# An antibody against a Pedobacter carboxypeptidase family protein

A tryptophan on a strand of this target offered a broad aromatic face to an antibody's light chain, while the heavy chain met nearby loops rich in charged residues. The target was a carboxypeptidase family protein from Pedobacter, possibly just one domain of it, and the binder was an antibody Fv.

Target sequence: MKKLSIQFLAAVGLMAGLFAFQSAKDGAIQGTVVPAEGASVVMAISGRDTVRAEINTGAFMLSKVKPGTYTVWFKGIAPYKDTSVEAVAVVEGSTTDVGAVKLLQ

Starting design: VH: QVQLVQSGAEVKKPGSSVKVSCKASGYFEQYEISHWVRQAPGQGLEWIGWINSRRRSTEYNEKFKGKATITADESTNTAYMELSSLRSEDTAVYYCARYAHGDETVYWGQGTLVTVSS VL: DIQMTQSPSTLSASVGDRVTITCRSSQSSNDFFNVLNLEWYQQKPGKAPKLLIYKASSLQSGVPARFSGSGSGTEFTLTISSLQPDDFATYYCFQRTFNGYTFGQGTKVEVK

This is the structural model for those sequences.
Amino acid sequence: MKKLSIQFLAAVGLMAGLFAFQSAKDGAIQGTVVPAEGASVVMAISGRDTVRAEINTGAFMLSKVKPGTYTVWFKGIAPYKDTSVEAVAVVEGSTTDVGAVKLLQ
Amino acid sequence: QVQLVQSGAEVKKPGSSVKVSCKASGYFEQYEISHWVRQAPGQGLEWIGWINSRRRSTEYNEKFKGKATITADESTNTAYMELSSLRSEDTAVYYCARYAHGDETVYWGQGTLVTVSS
Amino acid sequence: DIQMTQSPSTLSASVGDRVTITCRSSQSSNDFFNVLNLEWYQQKPGKAPKLLIYKASSLQSGVPARFSGSGSGTEFTLTISSLQPDDFATYYCFQRTFNGYTFGQGTKVEVK
Repeated sequence: MKKLSIQFLAAVGLMAGLFAFQSAKDGAIQGTVVPAEGASVVMAISGRDTVRAEINTGAFMLSKVKPGTYTVWFKGIAPYKDTSVEAVAVVEGSTTDVGAVKLLQ
Repeated sequence: QVQLVQSGAEVKKPGSSVKVSCKASGYFEQYEISHWVRQAPGQGLEWIGWINSRRRSTEYNEKFKGKATITADESTNTAYMELSSLRSEDTAVYYCARYAHGDETVYWGQGTLVTVSS
Repeated sequence: DIQMTQSPSTLSASVGDRVTITCRSSQSSNDFFNVLNLEWYQQKPGKAPKLLIYKASSLQSGVPARFSGSGSGTEFTLTISSLQPDDFATYYCFQRTFNGYTFGQGTKVEVK
């Protein structure tokens, strides 16, 4: 099954559950950015692996993320600078919520 | 030890397509990330795109969007790159490079020469 | 699009010389978080590239200690402390950006 339905919530800390097939070995990362329109892209990076998603109305979900430790990067939209969240742990079968990320200016 | 074996050299006419394969030895899950890179004669390395076969997600160099299609077959531990609408400037050696999750080592295929002659 | 520019394009050197190659991102210095996982590759004619440095400064296993990498943000440097005959080759930086990956145009290190 290749179809994946992801609902993004603008509200802090609430993300839609998984609507499609996801490996039980994988986790996910979710959160929001403040201000909601301040960033367009999020990437979770561990070594040479990168998981990328678009940020919609300030909310994001990174799915099918292999367990491990990640740096989560946010591409700022001027006047906001790029921002990162270090040491984000991803655990099998869980969604890690990084909360509301205050973008650097 | 991981070996990447690419399909053999190809001679193609302008306007046709080519599909280059890159098969990895070893366990499939170790080599889920594949990059494709080309090098025209006497030129530098040019990144085409990559696939994460676990996620089935791709990214492409803007220059190759609509031109290159990168896929993977998990059952055969093989990555593919297809180029369409070939032109003479697509003559190059095409490399695959694979990373294993959690492994800091990158493995390169031997290269596949694609010659587009008019 | 983010571009990586190497300098110099060609470098003539003798065995024993200290060699320094730079790689600069077209991103502004305020976007330094966008330049991650910079790698340095060595390539000899007819051969696939060989990884030397990853994460800007980490030496790949089996690579001689005379190779080192440094830098962050928008500027990175590969240094060969004392050039050896085996080091005449072309060197490339390779960088993850928000727009994908990009190679530098290459630096050919050749016999003086």

Every structure and binding effect here was computed, and none was tested by experiment. H: and L: mark the binder's heavy and light chains, each numbered sequentially rather than by an antibody scheme, and unprefixed residues belong to the target. Swaps came in pairs, so an outcome belonged to both.

## The light-chain loops

Round 1 combined L:N30T in CDR-L1 with L:T97K in CDR-L3. L:Asn30 had grazed Lys81, and L:Thr97 had no steady partner. Predicted affinity fell sharply from the start. The variant could not be placed reliably on the target, so its contacts offered no explanation.

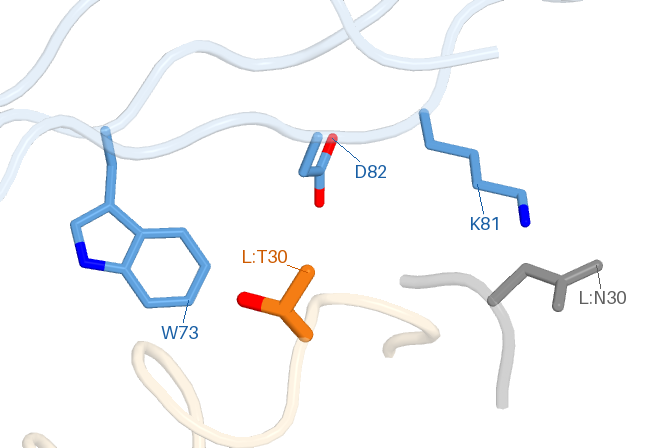
L:N30T overlaid on the earlier pose near Trp73, Lys81 and Asp82, with the old side chain gray, the new one orange and target residues blue. Dashes in these pictures mark polar contacts in a single prediction; some don't hold up in repeat predictions, and the text doesn't count them.

Round 2 tried L:T97Y with L:L36V, shortening a leucine that had rested on Trp73. This was a far poorer predicted binder, again without a trustworthy pose. Both rounds had enlarged L:Thr97, so room there may have been limited, though neither isolated that swap.

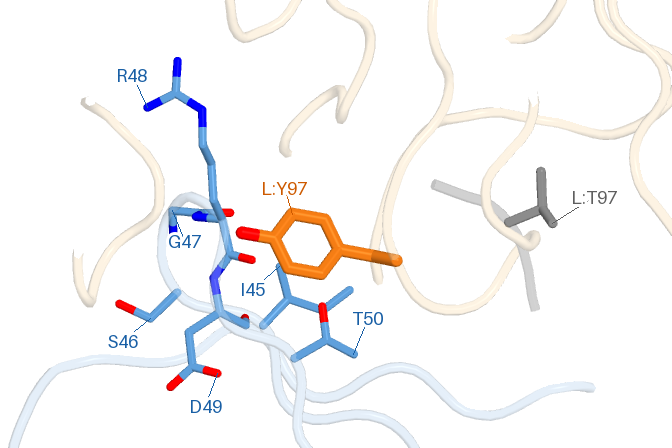
L:T97Y overlaid on the earlier pose beside the target stretch from Ile45 to Thr50.

## Around Arg48 and Asp49

Round 3 brought H:I33Y in CDR-H1 and H:V106T in CDR-H3. The isoleucine had leaned against Asp49, while the valine had no lasting contact. The pair came out ahead in the prediction and became the running best. In a shifted pose, H:Tyr33 both touched and hydrogen-bonded to Asp49, and H:Thr106 bonded to Arg48. H:His101 and the H:Gly102 backbone also bonded to Asp49, as H:Asn52 let go. Hydroxyls probably suited this charged loop better than plain hydrocarbon.

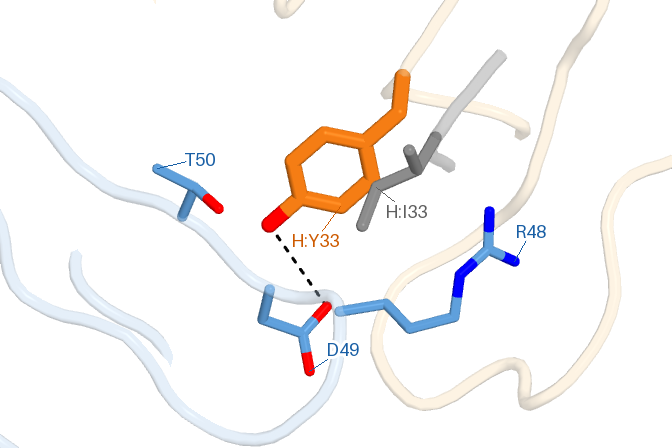
H:I33Y with Arg48, Asp49 and Thr50.

Round 4 replaced those partners of Asp49 and Arg48 through H:Y33Q and H:T106N. The variant was predicted to bind much more weakly. The glutamine bonded to the Arg48 backbone instead of Asp49, and the asparagine found nothing steady. Polarity alone seemed insufficient without the right shape and reach.

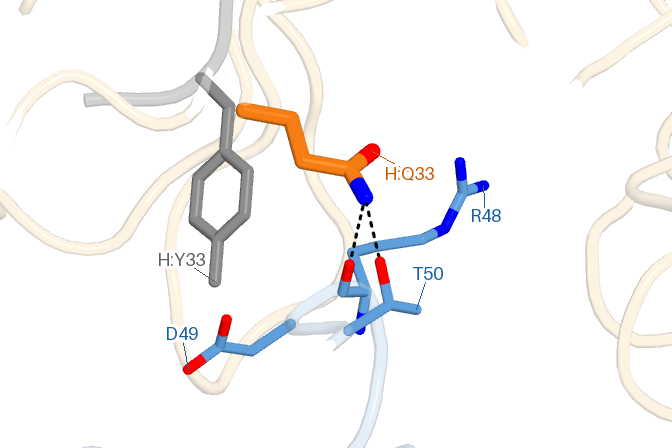
H:Y33Q with Arg48, Asp49 and Thr50.

Round 5 paired H:W50T, at a CDR-H2 tryptophan now just brushing Thr50, with H:T106W, at the threonine bonded to Arg48. Predicted affinity fell. H:Thr50 had no stable partner and H:Trp106 only skimmed Arg48, so the missing hydrogen bond plausibly contributed.

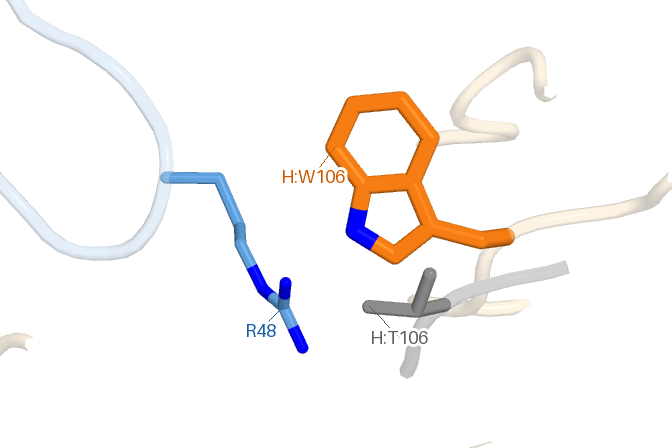
H:T106W beside Arg48.

## The lysine-rich loop and its neighbors

Round 6 introduced H:R54Y and L:N99D. H:Arg54 had formed a salt bridge with Asp26 and bonded to the Lys64 backbone, but lay against the like-charged Lys66. L:Asn99 had hydrogen-bonded to Arg52. The result was a better predicted binder and took over as the running best. H:Tyr54 hydrogen-bonded to Asp26 and nestled against it and both lysines, while L:Asp99 made salt bridges with Arg52 and Lys75. Removing a repulsion and adding an attraction could each have helped.

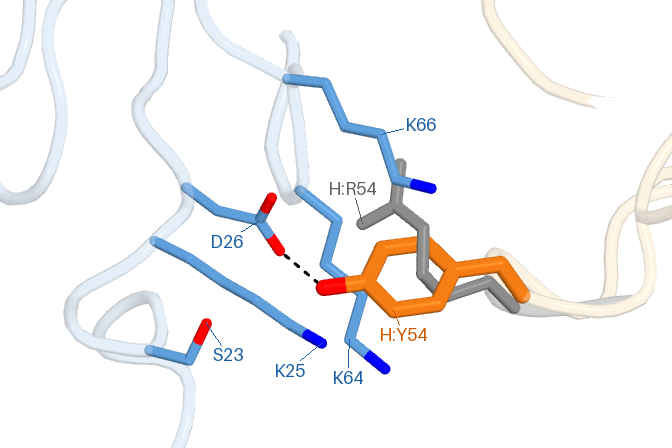
H:R54Y among Asp26, Lys64 and Lys66.

Round 7 tested H:H101Y and L:N30R. The histidine had bonded to Asp49 and touched Lys66, and the asparagine now lay against Trp73. This variant was inferior by the score. H:Tyr101 still touched Asp49 and Lys66, but bonded to the Pro67 backbone instead, and L:Arg30 lost hold of the target. Either loss might have mattered.

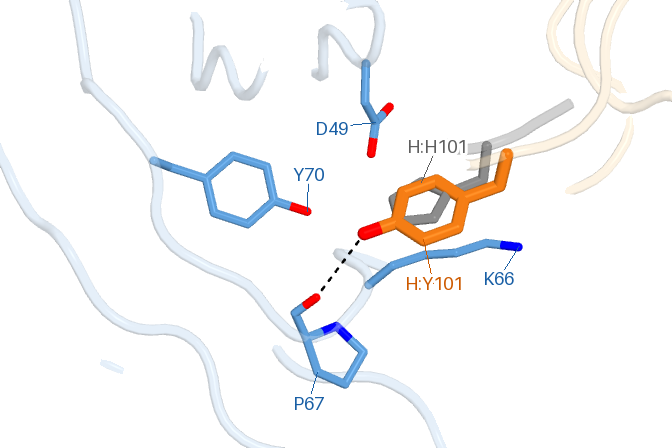
H:H101Y with Asp49, Lys66 and Pro67.

## The Trp73 face and the Lys64 edge

Round 8 made L:F32W and L:F33Y. Both phenylalanines had sat against Trp73, with L:Phe33 also reaching Met43 and Ile45. Predicted affinity was essentially unchanged, and the running best stayed. The new rings kept the same partners, apparently gaining nothing from extra size or polarity.

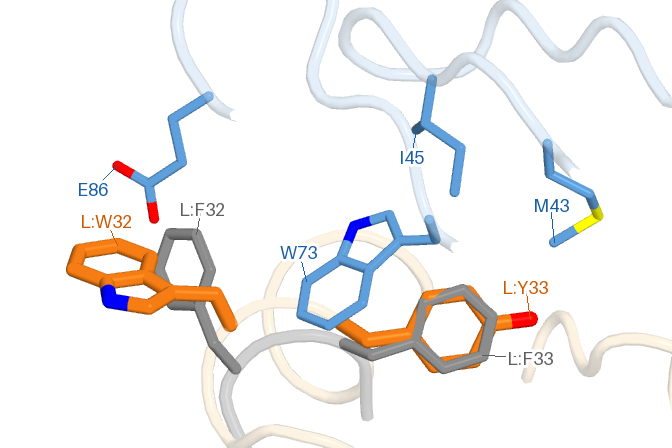
L:F32W and L:F33Y by Met43, Ile45 and Trp73.

Round 9 joined H:R55Y to L:Y101G. The arginine had touched Val51 and Lys64 and bonded to the latter's backbone, while the tyrosine had only grazed Thr50. The variant came out far behind in the prediction. H:Tyr55 kept Val51 but bonded to the Ser63 backbone, neighboring H:Tyr54 lost Asp26, and L:Gly101 made no steady contact. CDR-H2 may have been disturbed, or the glycine may have deprived CDR-L3 of support.

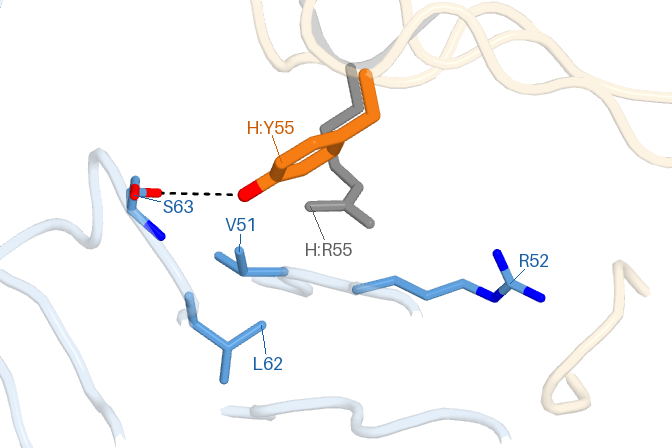
H:R55Y near Val51, Arg52 and Ser63, with the old binder overlaid on the new pose.

Round 10 combined H:D103M, at the fringe of Arg48, with L:F33V, at the ring spanning Met43, Ile45 and Trp73. It was predicted to bind more weakly. The methionine stayed peripheral, the valine reached only Trp73, and L:Asp99 lost its salt bridge to Arg52. That loss, or giving up an acid near Arg48, could have counted as much as the smaller side chain.

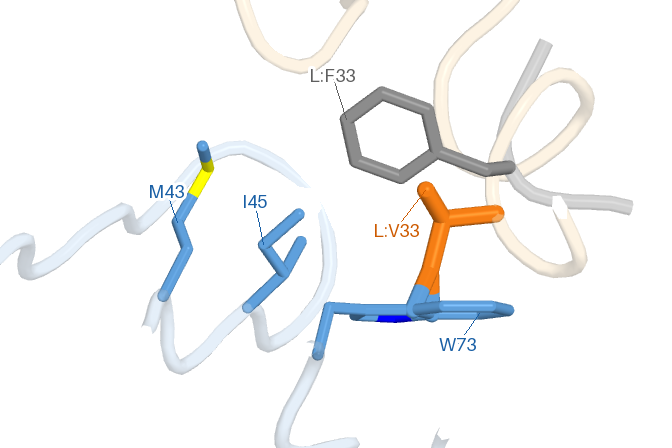
L:F33V with Met43, Ile45 and Trp73.

## From Ile45 across the strands

Round 11 brought H:G102E and L:N37L. The glycine's backbone had bonded to Asp49, and the asparagine had made only glancing contact with Ile45. Predicted affinity rose, making this the running best. L:Leu37 settled against Ile45 and Thr50, while H:Glu102 merely brushed Lys2 and Lys66. H:Tyr33 gained a bond to Thr50, and the H:Ala100 backbone one to Arg48. Better nonpolar packing was a likely reason, though the glutamate's charge might also have suited the lysines.

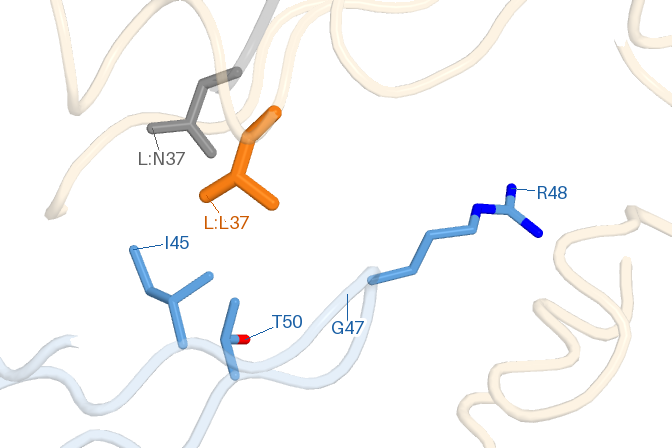
L:N37L with Ile45, Gly47, Arg48 and Thr50.

Round 12 paired H:F28N, which had no regular target partner, with L:F33Y, again at the ring on Met43, Ile45 and Trp73. This was a poorer predicted binder. Neither new residue held a contact, H:Glu29 lost its salt bridge to Lys66, and H:Tyr33 released Thr50. Since L:F33Y had been tolerated in round 8, H:Phe28 may have been supporting CDR-H1, although the surrounding design had also changed.

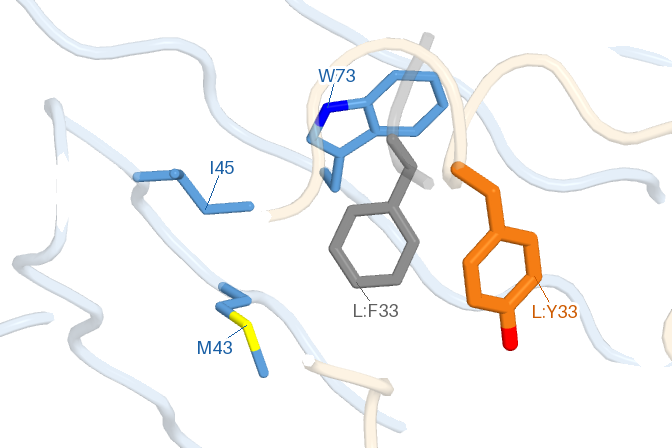
L:F33Y with Met43, Ile45 and Trp73.

Round 13 tried H:R55N and L:F32N. The arginine now formed a salt bridge with Asp49 besides holding Lys64, and the phenylalanine lay on Trp73. Predicted affinity dropped. The pose shifted, and although the asparagines still touched Lys64 and Trp73, the salt bridge and the bond to the Lys64 backbone were gone. As in round 9, arginine's reach and charge seemed hard to replace.

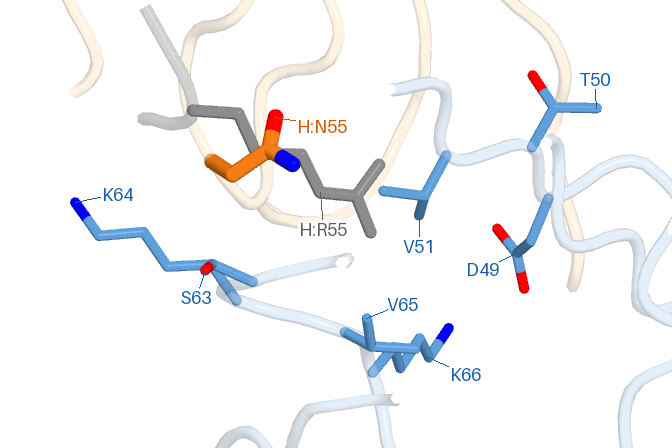
H:R55N near Asp49, Val51, Lys64 and Lys66.

Round 14 made L:L37I and L:F98Y. The leucine had pressed against Ile45 and Thr50, and the phenylalanine against Met43, Trp73, Phe74, Lys75 and Asp82. The pair was far inferior by the score. In a shifted pose, the isoleucine hardly reached its partners, and the tyrosine kept only Trp73, Lys75 and its backbone bond to Arg52. Moved branching or an added hydroxyl may have spoiled a close fit.

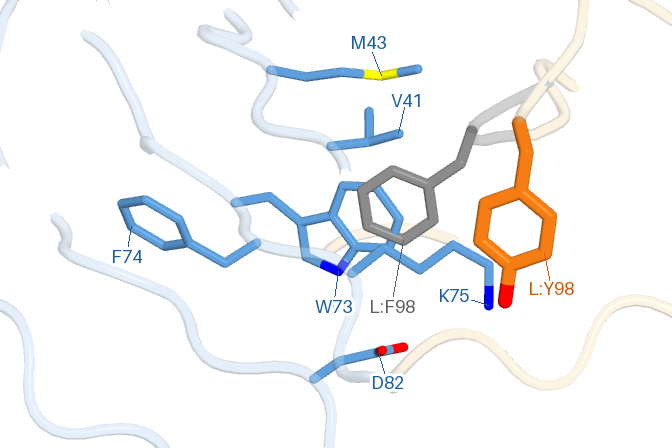
L:F98Y among Met43, Trp73, Phe74, Lys75 and Asp82.

Round 15 combined H:T105Q, whose backbone had bonded to Arg48, with L:F33L, at the ring touching Met43, Ile45 and Trp73. The prediction came out about level, leaving the running best in place. The backbone bond survived, while L:Leu33 had no steady contact, suggesting that the ring's packing was dispensable here.

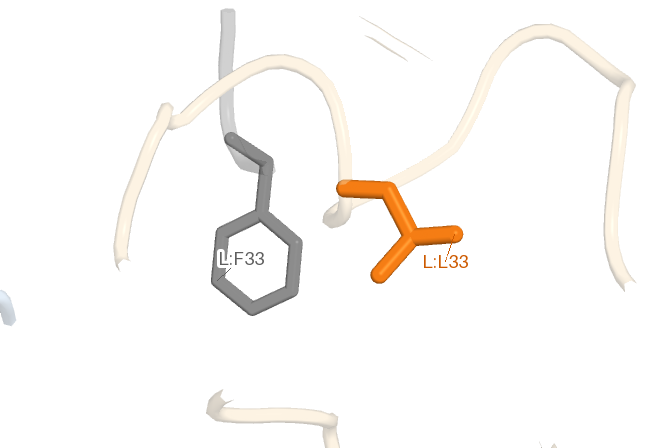
L:F33L with the old binder overlaid on the new pose and no target residue close enough to draw.

## The whole interface

The overall best came from round 11 and carried H:I33Y, H:R54Y, H:G102E, H:V106T, L:N37L and L:N99D. It was predicted to bind far more tightly than the start, with a confidently modeled interface.

Final design: VH: QVQLVQSGAEVKKPGSSVKVSCKASGYFEQYEYSHWVRQAPGQGLEWIGWINSYRRSTEYNEKFKGKATITADESTNTAYMELSSLRSEDTAVYYCARYAHEDETTYWGQGTLVTVSS VL: DIQMTQSPSTLSASVGDRVTITCRSSQSSNDFFNVLLLEWYQQKPGKAPKLLIYKASSLQSGVPARFSGSGSGTEFTLTISSLQPDDFATYYCFQRTFDGYTFGQGTKVEVK

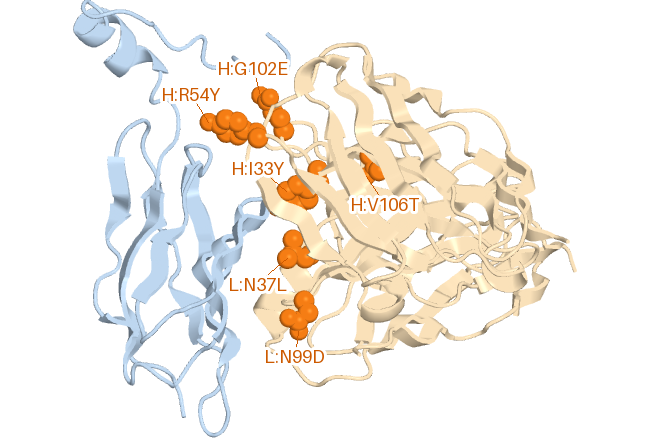
The final complex, with the target pale blue, the binder pale orange and side chains changed from the start as orange spheres.

The predictions favored surrounding Arg48 with polar partners: the H:Thr106 and L:Tyr41 hydroxyls, L:Glu39 and the CDR-H3 backbone. They favored tyrosine at H:33 by Asp49 and Thr50, histidine at H:101, and arginine at H:55 between Asp49 and Lys64. Lysine-flanked Asp26 suited a neutral tyrosine at H:54, while Arg52 and Lys75 suited the acid at L:99, with H:Glu59 also meeting Arg52. The nonpolar strand surface favored leucine at L:37 and phenylalanine at L:98, and L:33 was more forgiving.

With the caution that no swap was tested alone, the predictions argued against enlarging L:Thr97, replacing H:Thr106 or H:Arg55, making even conservative changes at L:37 and L:98 together, and stripping aromatics such as H:Phe28 or L:Tyr101 just because they made little contact with the target.